# Side-chain replacements in an antibody against HNF1-alpha

A lone histidine offers the only aromatic ring in a site otherwise lined with lysines, polar side chains and aliphatic patches. The site lies on the atypical POU-specific domain of human hepatocyte nuclear factor 1-alpha, and the binder is an antibody Fv. Every structure and binding effect described here is computed, not measured.

Target sequence: KELENLSPEEAAHQKAVVETLLQEDPWRVAKMVKSYLQQHNIPQREVVDTTGLNQSHLSQHLNKGTPMKTQKRAALYTWYVRKQREVAQQFTHAGQ

Starting design: VH: EVTLKESGPALVKPTQTLTLTCTFSGFSLSSDRTEDGWIRQPPGKALEWLANIFWEDHKDYNPSLKNRLTISKDTSKNQVVLTMTNMDPVDTATYYCAREDWDYTYVWGQGTMVTVSS VL: DIQMTQSPSSLSASVGDRVTITCLASEDVLNELAWYQQKPGKAPKLLIYAQGKLKSGVPSRFSGSGSGTDYTLTISSLQPEDFATYYCQQDVQDFTTFGGGTKVEIK

In silico complex, binder last:
Amino acid sequence: KELENLSPEEAAHQKAVVETLLQEDPWRVAKMVKSYLQQHNIPQREVVDTTGLNQSHLSQHLNKGTPMKTQKRAALYTWYVRKQREVAQQFTHAGQ
Amino acid sequence: EVTLKESGPALVKPTQTLTLTCTFSGFSLSSDRTEDGWIRQPPGKALEWLANIFWEDHKDYNPSLKNRLTISKDTSKNQVVLTMTNMDPVDTATYYCAREDWDYTYVWGQGTMVTVSS
Amino acid sequence: DIQMTQSPSSLSASVGDRVTITCLASEDVLNELAWYQQKPGKAPKLLIYAQGKLKSGVPSRFSGSGSGTDYTLTISSLQPEDFATYYCQQDVQDFTTFGGGTKVEIK
Repeated sequence: KELENLSPEEAAHQKAVVETLLQEDPWRVAKMVKSYLQQHNIPQREVVDTTGLNQSHLSQHLNKGTPMKTQKRAALYTWYVRKQREVAQQFTHAGQ
Repeated sequence: EVTLKESGPALVKPTQTLTLTCTFSGFSLSSDRTEDGWIRQPPGKALEWLANIFWEDHKDYNPSLKNRLTISKDTSKNQVVLTMTNMDPVDTATYYCAREDWDYTYVWGQGTMVTVSS
Repeated sequence: DIQMTQSPSSLSASVGDRVTITCLASEDVLNELAWYQQKPGKAPKLLIYAQGKLKSGVPSRFSGSGSGTDYTLTISSLQPEDFATYYCQQDVQDFTTFGGGTKVEIK
């Protein structure tokens, strides 16, 4: 459901990136997340199941940029940052 | 099953600081994704949301009261704490803690009545 | 900020009546709307969340409907235990707001 334990350095990095995203225009970030889901063929249901966000609200936020509460956006952005790290680690080179 | 219980003083003098504690049972703050908050209700009046705290320590406050409120959690004691400064008789109300769960369950404590008077 | 206007503020009805309570939001709340029942001296109790989903254990005579800015709580056949004050709540913005409440009195 979530990474079990990030190192203190990894946790601090994740928090810093999420805080940066929260300072940005929510609609710009919504478009970034939507593009990422499309690029990696990730269904919105995976996001819903991981974050607990309302499916209708998530869909409207991502497609129309409708307002989403800061704590709900934080959950979405946390999922996004963790998923990006997970995918990046899958494509690190030989020696894995 | 999750239960919540508010504790704190029943009587506070004007200008004093109110500290309220919400204690959780049947659940651990350190292991679950939760949103916990405080709502108050003056006698005979509507519910008023005060503050909320997220599992990642993200906090939101009612803008009209933001300068007077601090919310925090103490995972070792399984508690969420609200501090409200400069209390006034208009702040007399029943104070509730409440929880939003991953299944959209809203769980409320029983409430604690706080009277602000000289 | 999203303002929630609840109507009527009070009503009287007989057992068996169909009761309708309206909640109007100043902005689209995207089905992030809940309904609560509160009896005197007790904490509010969640009835309906996400606009129309019934909380476990809530009688089927309660239903929620609406979309966008207009939402409705309906009690299809009022029972004596339904005497209470009902509140709507939006939870789509950074801070939540409640409607002013509707007091339902049994004739």

The prefixes H: and L: mark the binder's heavy and light chains, while target residues, such as that histidine, H57, carry none. Numbering runs sequentially along each chain and follows no antibody scheme. Each mutant is compared with the working design, the best one up to that point.

## L:N31S and L:V92N

What happens with L:N31S in CDR-L1 and L:V92N in CDR-L3?

The predicted effect is neutral: the mutant fares as poorly as the starting design. Neither can be placed reliably on the target, so there are no contacts to compare, and both replacements are dropped.

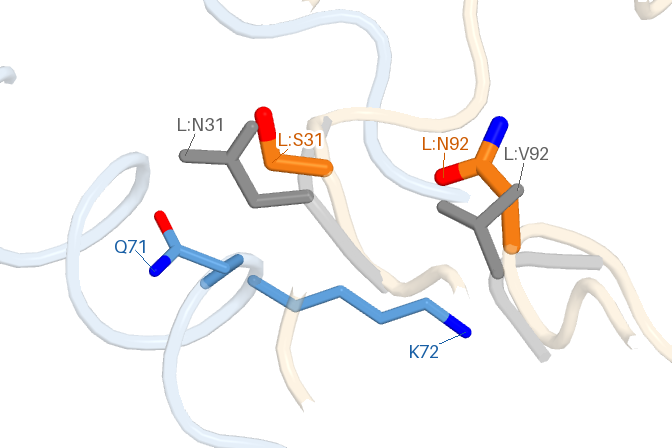
L:V92N and L:N31S near Q71 and K72, with the old binder laid onto the new pose, old side chains in gray, new ones in orange and target residues in blue. Only one of the repeated predictions is pictured each time, with dashes for its possible hydrogen bonds; a bond that most other predictions lack is treated as absent in the text.

## H:E35L and H:E56I

How do H:E35L in CDR-H1 and H:E56I in CDR-H2 fare?

The pair is predicted to be advantageous. The binder now settles into a defined position, with H:L35 resting against Q71 and H:I56 making no lasting contact. Leucine may suit this spot because it is easier to bury than a charged glutamate, but neither replacement is tested alone, so the credit cannot be divided. Both enter the working design.

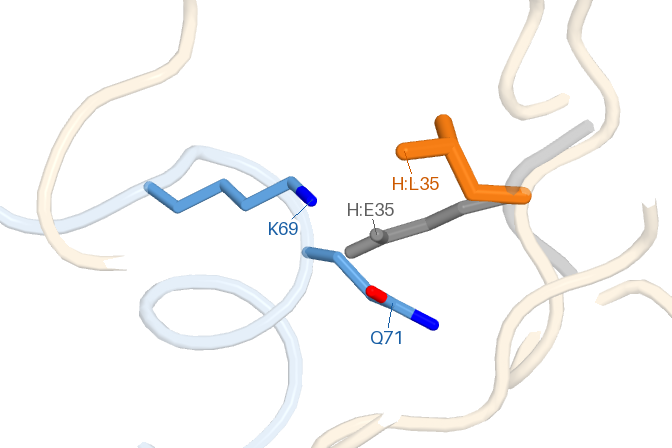
H:E35L near K69 and Q71, with the old binder laid onto the new pose.

## L:N31D and L:T96L

What comes of combining L:N31D in CDR-L1 with L:T96L in CDR-L3?

They are predicted to be tolerated, without gain, and are not kept. Aspartate preserves the asparagine's hydrogen bond to N54, understandably, since it comes from the binder's backbone. L:L96 grazes K69, where threonine has no steady partner. Elsewhere L:A50 meets N54, while heavy-chain contacts with T70, Q71 and A74 are lost.

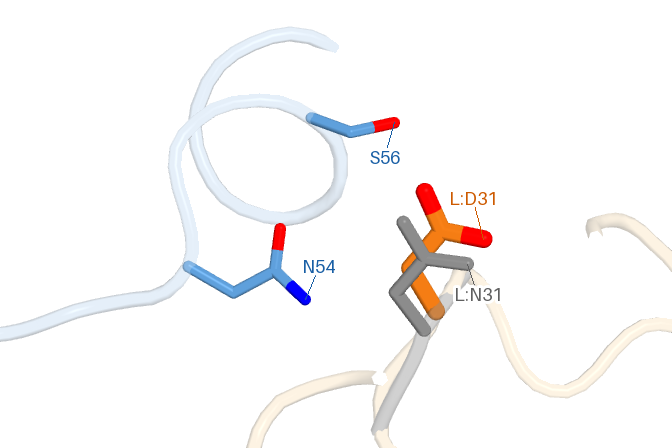
L:N31D beside N54 and S56.

## H:R33Q

Does H:R33Q, which removes a positive charge from CDR-H1, make a difference?

The calculation finds little, and arginine stays. Its backbone hydrogen bond to Q71 gives way to faint contacts between glutamine and K1, E2 and Q71. H:D32 gains a salt bridge with K15 while L:N31 loses its bond to N54, so gains and losses may cancel.

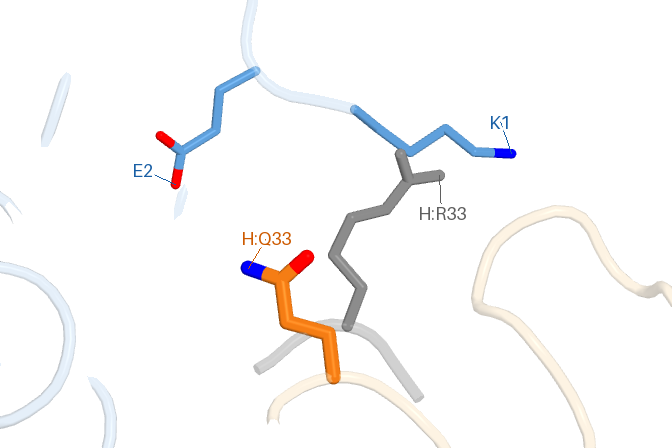
H:R33Q with the target's K1 and E2.

## H:S31K

What if H:S31K adds a positive charge to that loop?

The predicted effect is negligible, and the lysine is not adopted. Neither side chain holds a steady contact with the target, which probably explains the indifference. Nearby, H:R33 gains a hydrogen bond to T78 and H:D32 leaves K15.

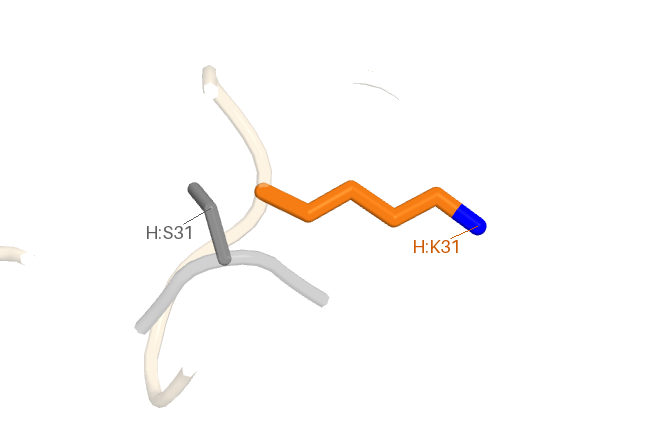
H:S31K, with the old binder laid onto the new pose and no target residue near enough to draw.

## L:L30A

How does the design respond when L:L30A shortens a CDR-L1 side chain?

This mutant is strongly favored by the calculation and becomes the working design. Leucine lies against H57 and Q60 and makes a backbone hydrogen bond to N54; alanine here keeps just the H57 contact. Elsewhere H:H58 reaches L22, H:W102 meets K72 and the H:E100 side chain bonds to Q71, as backbone bonds to Q71 and K72 disappear. The local contacts do not explain so large a gain, though a smaller side chain may let the whole Fv seat itself better.

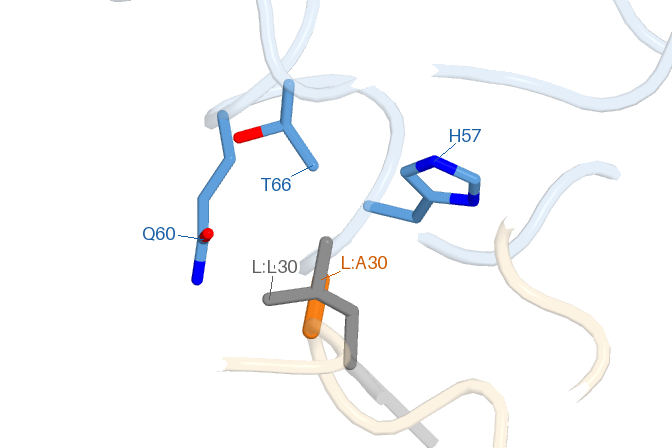
L:L30A among H57, Q60 and T66.

## H:W55Y and H:E100D

What follows from H:W55Y in CDR-H2 together with H:E100D in CDR-H3?

The combination is predicted to be tolerated, leaving the working design unchanged. Tryptophan spreads across K15, V18, E19 and L22 on a target helix, whereas the smaller tyrosine reaches only K15. Aspartate retains glutamate's salt bridge with K69 and bonds to Q71 through its backbone instead. New hydrogen bonds from H:R33 and H:H58 may offset the reduced packing.

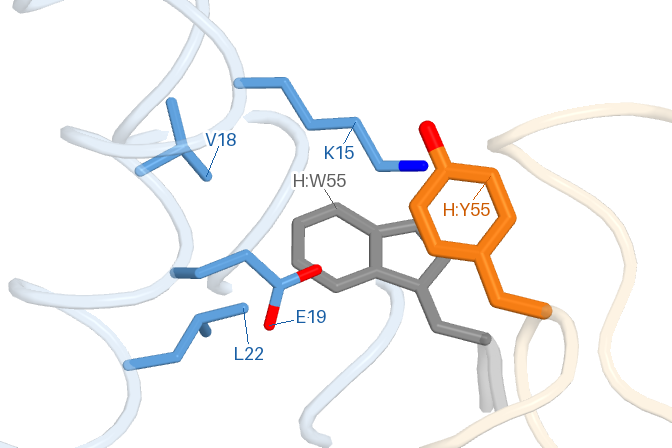
H:W55Y facing K15, V18, E19 and L22.

## H:W102V

What does H:W102V, trading a large ring for a small branched group, do in CDR-H3?

It is neither favored nor disfavored by the calculation, and tryptophan remains. The ring covers Q71, K72, A74 and A75, while valine only brushes Q71. H:R33 may compensate by forming a salt bridge with E2 and a backbone bond to Q71.

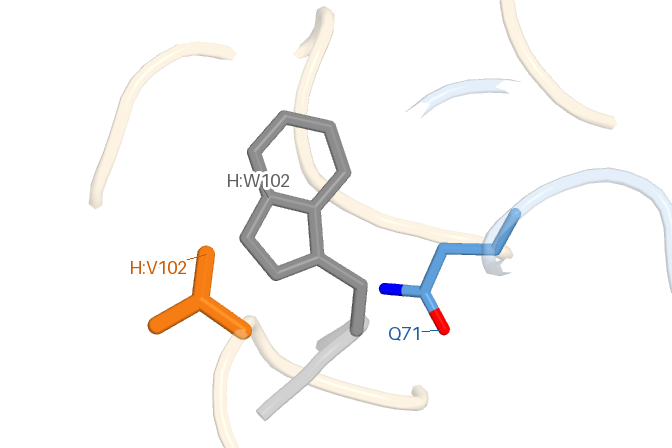
H:W102V near Q71, with the old binder laid onto the new pose.

## H:Y104H and L:D28T

Where do H:Y104H in CDR-H3 and L:D28T in CDR-L1 leave the design?

Their predicted effect is neutral, and neither is retained. Histidine, also a polar ring, preserves tyrosine's hydrogen bond to K72 while shifting its packing from K72 to N54. L:D28 skims Q60 and K64, and threonine similarly skims Q60 and T66, suggesting a peripheral position.

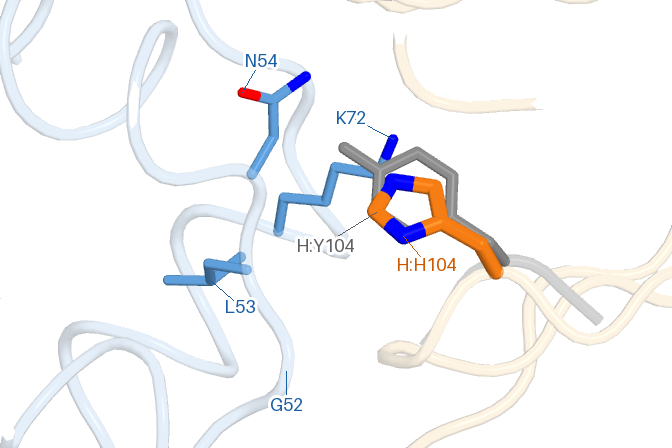
H:Y104H with G52, L53, N54 and K72.

## L:E32L and L:V92W

How do L:E32L in CDR-L1 and L:V92W in CDR-L3 turn out?

Together they are predicted to be severely damaging, and both are discarded. In the working design, L:E32 lies against N54 and H57, hydrogen-bonds to H57 and forms a salt bridge with K72. L:V92 also touches H57, and its backbone bonds to that of K69. The mutant can no longer be placed reliably. Leucine cannot supply glutamate's polar interactions, and tryptophan may crowd the space beside H57; either or both could be responsible.

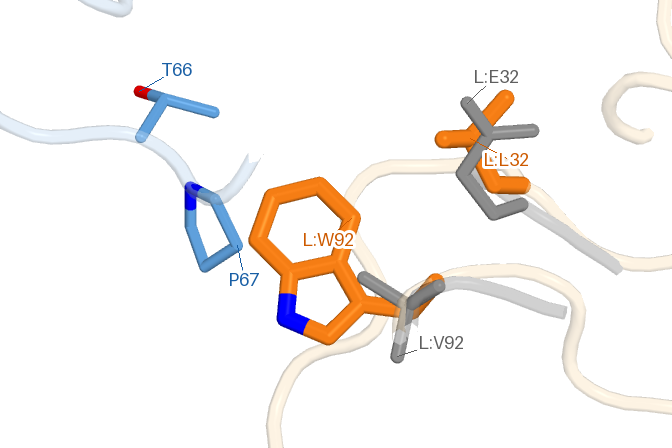
L:V92W and L:E32L with T66 and P67, the old binder laid onto the new pose.

## L:Q93Y and L:D94W

What about neighboring aromatics in CDR-L3, through L:Q93Y and L:D94W?

The predicted effect is negative, so the working design stands. Tyrosine settles against P67, which glutamine only grazes. However, L:D94 lies along K69 and hydrogen-bonds to the backbone and side chain of T70, whereas tryptophan merely brushes K69. H:W55 also loses packing with V18, E19 and L22. Losing the aspartate's bonds is a plausible cause, although the replacements are not separated.

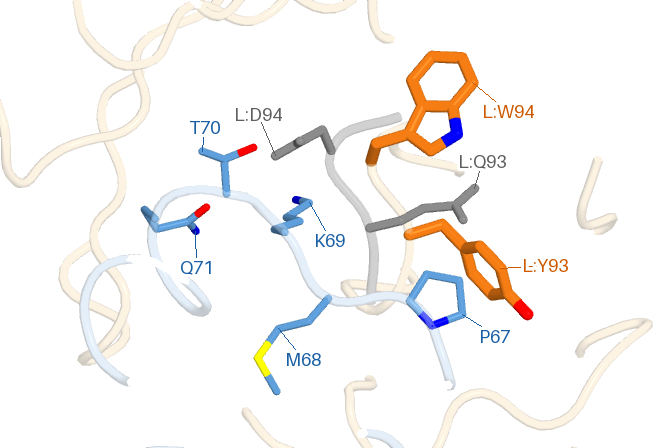
L:D94W and L:Q93Y along P67, M68, K69, T70 and Q71.

## H:E100Y

What happens when H:E100Y exchanges an acid in CDR-H3 for a ring?

The replacement is predicted to be tolerated but is not carried forward. Glutamate's salt bridge with K69 and side-chain bond to Q71 vanish. Tyrosine instead leans on Q71 and K72 and bonds to Q71 through its backbone, so packing can apparently stand in for charge here.

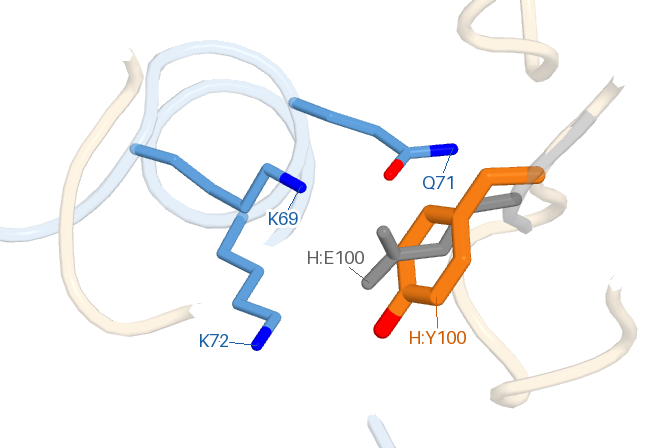
H:E100Y beside K69, Q71 and K72.

## L:V92L

How does L:V92L, a modest lengthening in CDR-L3, affect the design?

Its predicted effect is positive, and it joins the working design. Leucine keeps valine's contact with H57 and the backbone-to-backbone bond with K69, and additionally reaches T66. Elsewhere, H:W102 loses touch with K72. The extra carbon probably fills a small gap. That need not extend to polar asparagine or bulky tryptophan, though each appears only alongside another replacement.

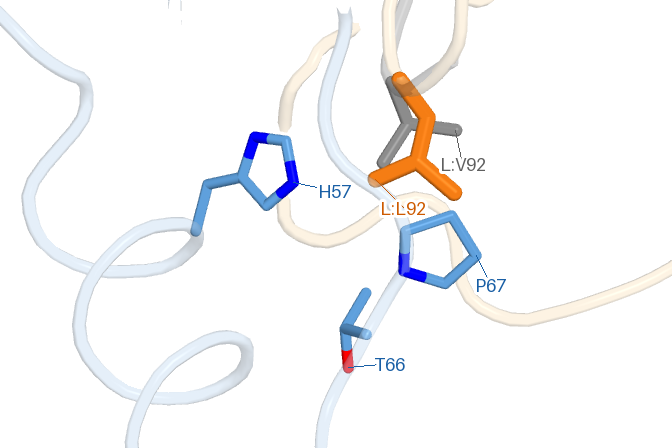
L:V92L with H57, T66 and P67.

## H:W102V alongside L:L92

What does H:W102V do now that L:L92 is present?

Again it is predicted to be tolerated, and again it is not kept. Tryptophan's packing against Q71, A74 and A75 dwindles to a light touch on Q71, while H:D32 pairs with K15 and H:W55 bonds to E19. The same result in both backgrounds suggests that the ring is dispensable despite its broad footprint.

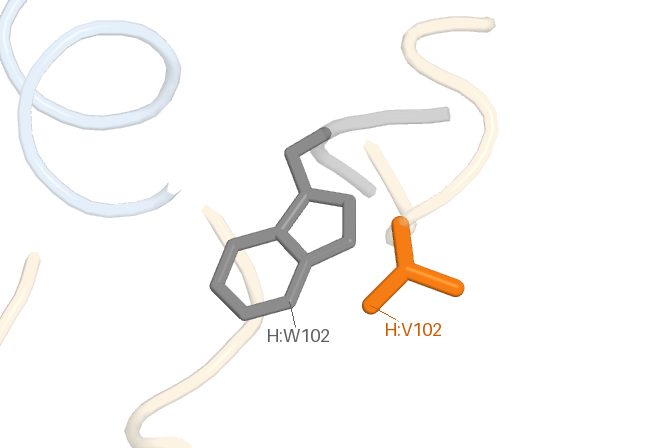
H:W102V, with the old binder laid onto the new pose and no target residue drawn.

## L:Q93I

Does anything change when L:Q93I makes this CDR-L3 position hydrophobic?

The calculation is indifferent, and glutamine stays. It hovers at the edge of P67, M68 and K69, and isoleucine is just as loosely associated with P67 and K69. There seems to be little surface here for a nonpolar group to bury.

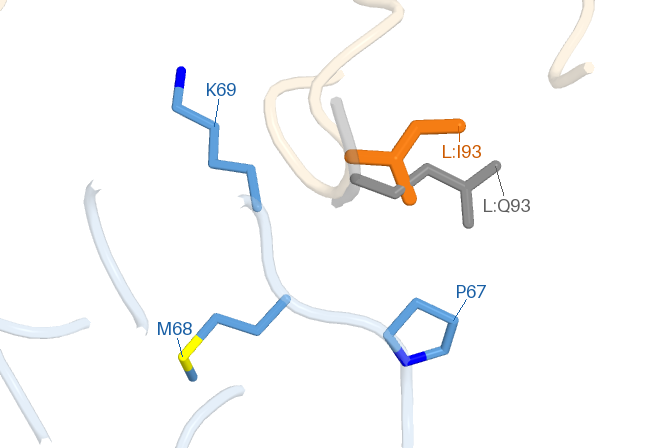
L:Q93I near P67, M68 and K69.

## H:W102I

How does isoleucine fare in CDR-H3, as H:W102I?

The predicted effect is neutral, so the working design keeps tryptophan. Isoleucine holds on to Q71 and A75, gives up A74 and adds L53 and K72. It engages the target more fully than valine, yet all three side chains fare alike, so contacts are a poor guide at this position.

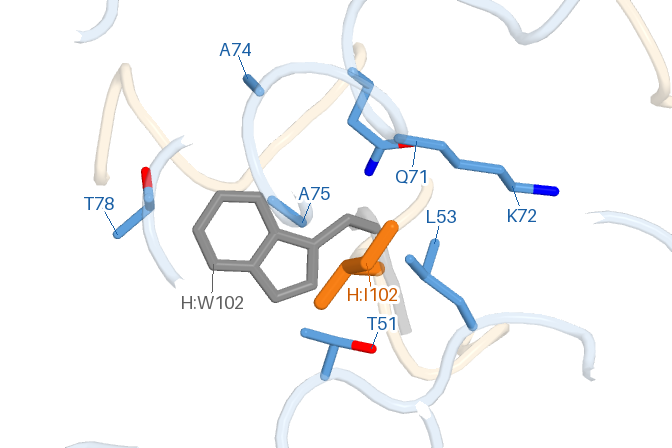
H:W102I amid T51, L53, Q71, K72, A74, A75 and T78.

## H:W55E

What results when H:W55E puts an acid in CDR-H2?

This mutant is predicted to be tolerated, though it is not adopted. Tryptophan's coverage of K15, V18, E19 and L22 is lost, and glutamate sits near the like-charged E19. A new salt bridge between H:D32 and K15 may help, but the contacts do not really explain the absence of a penalty.

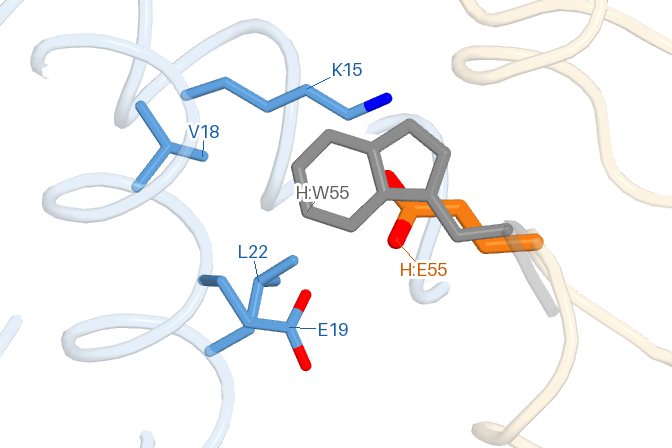
H:W55E opposite K15, V18, E19 and L22.

## H:E100W

What is the effect of H:E100W in CDR-H3?

It is slightly disfavored by the calculation, and glutamate stays. The K69 salt bridge and the side-chain bond to Q71 give way to just a backbone bond to Q71, and CDR-H2 loses contacts with E19 and L22. Lost charge cannot be the whole reason, since tyrosine is tolerated in an earlier working design. More likely, tryptophan lacks tyrosine's compensating packing.

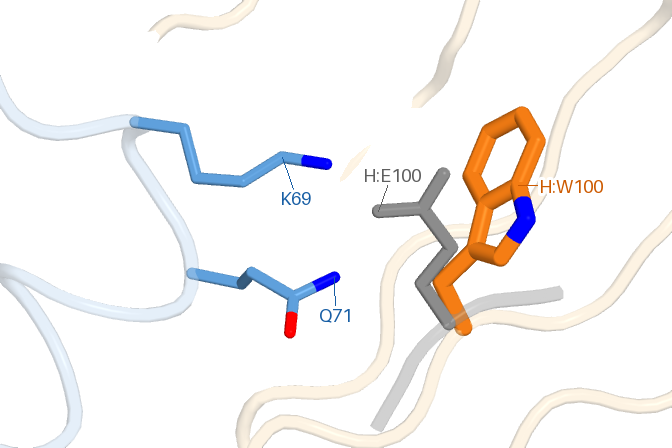
H:E100W beside K69 and Q71.

## What the target asks of a binder

The best design overall carries H:E35L, H:E56I, L:L30A and L:V92L. It is predicted to bind far better than the starting design, with a confidently modelled interface.

Final design: VH: EVTLKESGPALVKPTQTLTLTCTFSGFSLSSDRTLDGWIRQPPGKALEWLANIFWIDHKDYNPSLKNRLTISKDTSKNQVVLTMTNMDPVDTATYYCAREDWDYTYVWGQGTMVTVSS VL: DIQMTQSPSSLSASVGDRVTITCLASEDVANELAWYQQKPGKAPKLLIYAQGKLKSGVPSRFSGSGSGTDYTLTISSLQPEDFATYYCQQDLQDFTTFGGGTKVEIK

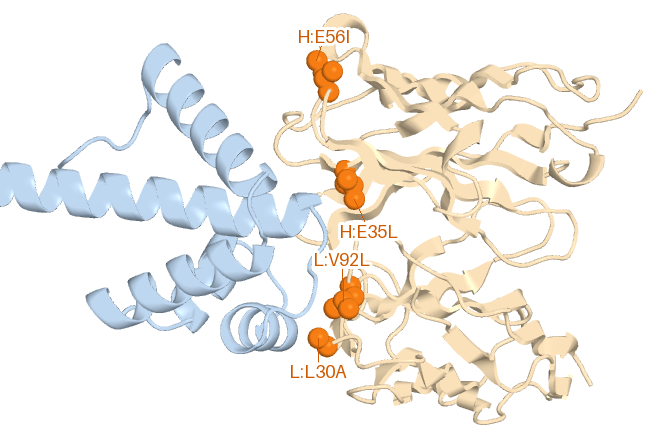
The whole final complex, with the target in pale blue, the binder in pale orange and side chains that differ from the start as orange spheres.

The predictions favor acidic light-chain residues facing the target's lysines. L:E32 links H57 and K72, L:D91 forms salt bridges with K69 and K72, and L:D94 hydrogen-bonds to T70. The case for L:E32 and L:D94 rests on paired replacements, and that for L:D91 on modelled contacts alone.

Around H57, side-chain size matters: the calculation prefers a small alanine at L:30 and a medium-sized leucine at L:92, each supported by a single replacement. The backbones of L:A30 and L:N31 hold N54 in the final model. In the heavy chain, hydrophobic residues at H:35 and H:56 are jointly favored over glutamates, with H:L35 against Q71.

Heavy-chain rings cover much of the remaining site. H:F54, H:W55 and H:H58 gather around L22, H:W102 lies over Q71, A74 and A75, and H:Y104 meets K72. Yet H:55 and H:102 accept quite different side chains, and H:100 accepts either acid or tyrosine. Replacements at the loosely engaged H:31 and L:93 bring no predicted gain.

The predictions argue against tryptophan at H:100, mildly, and more firmly against giving up L:E32 or L:D94 while adding bulky aromatics to CDR-L3.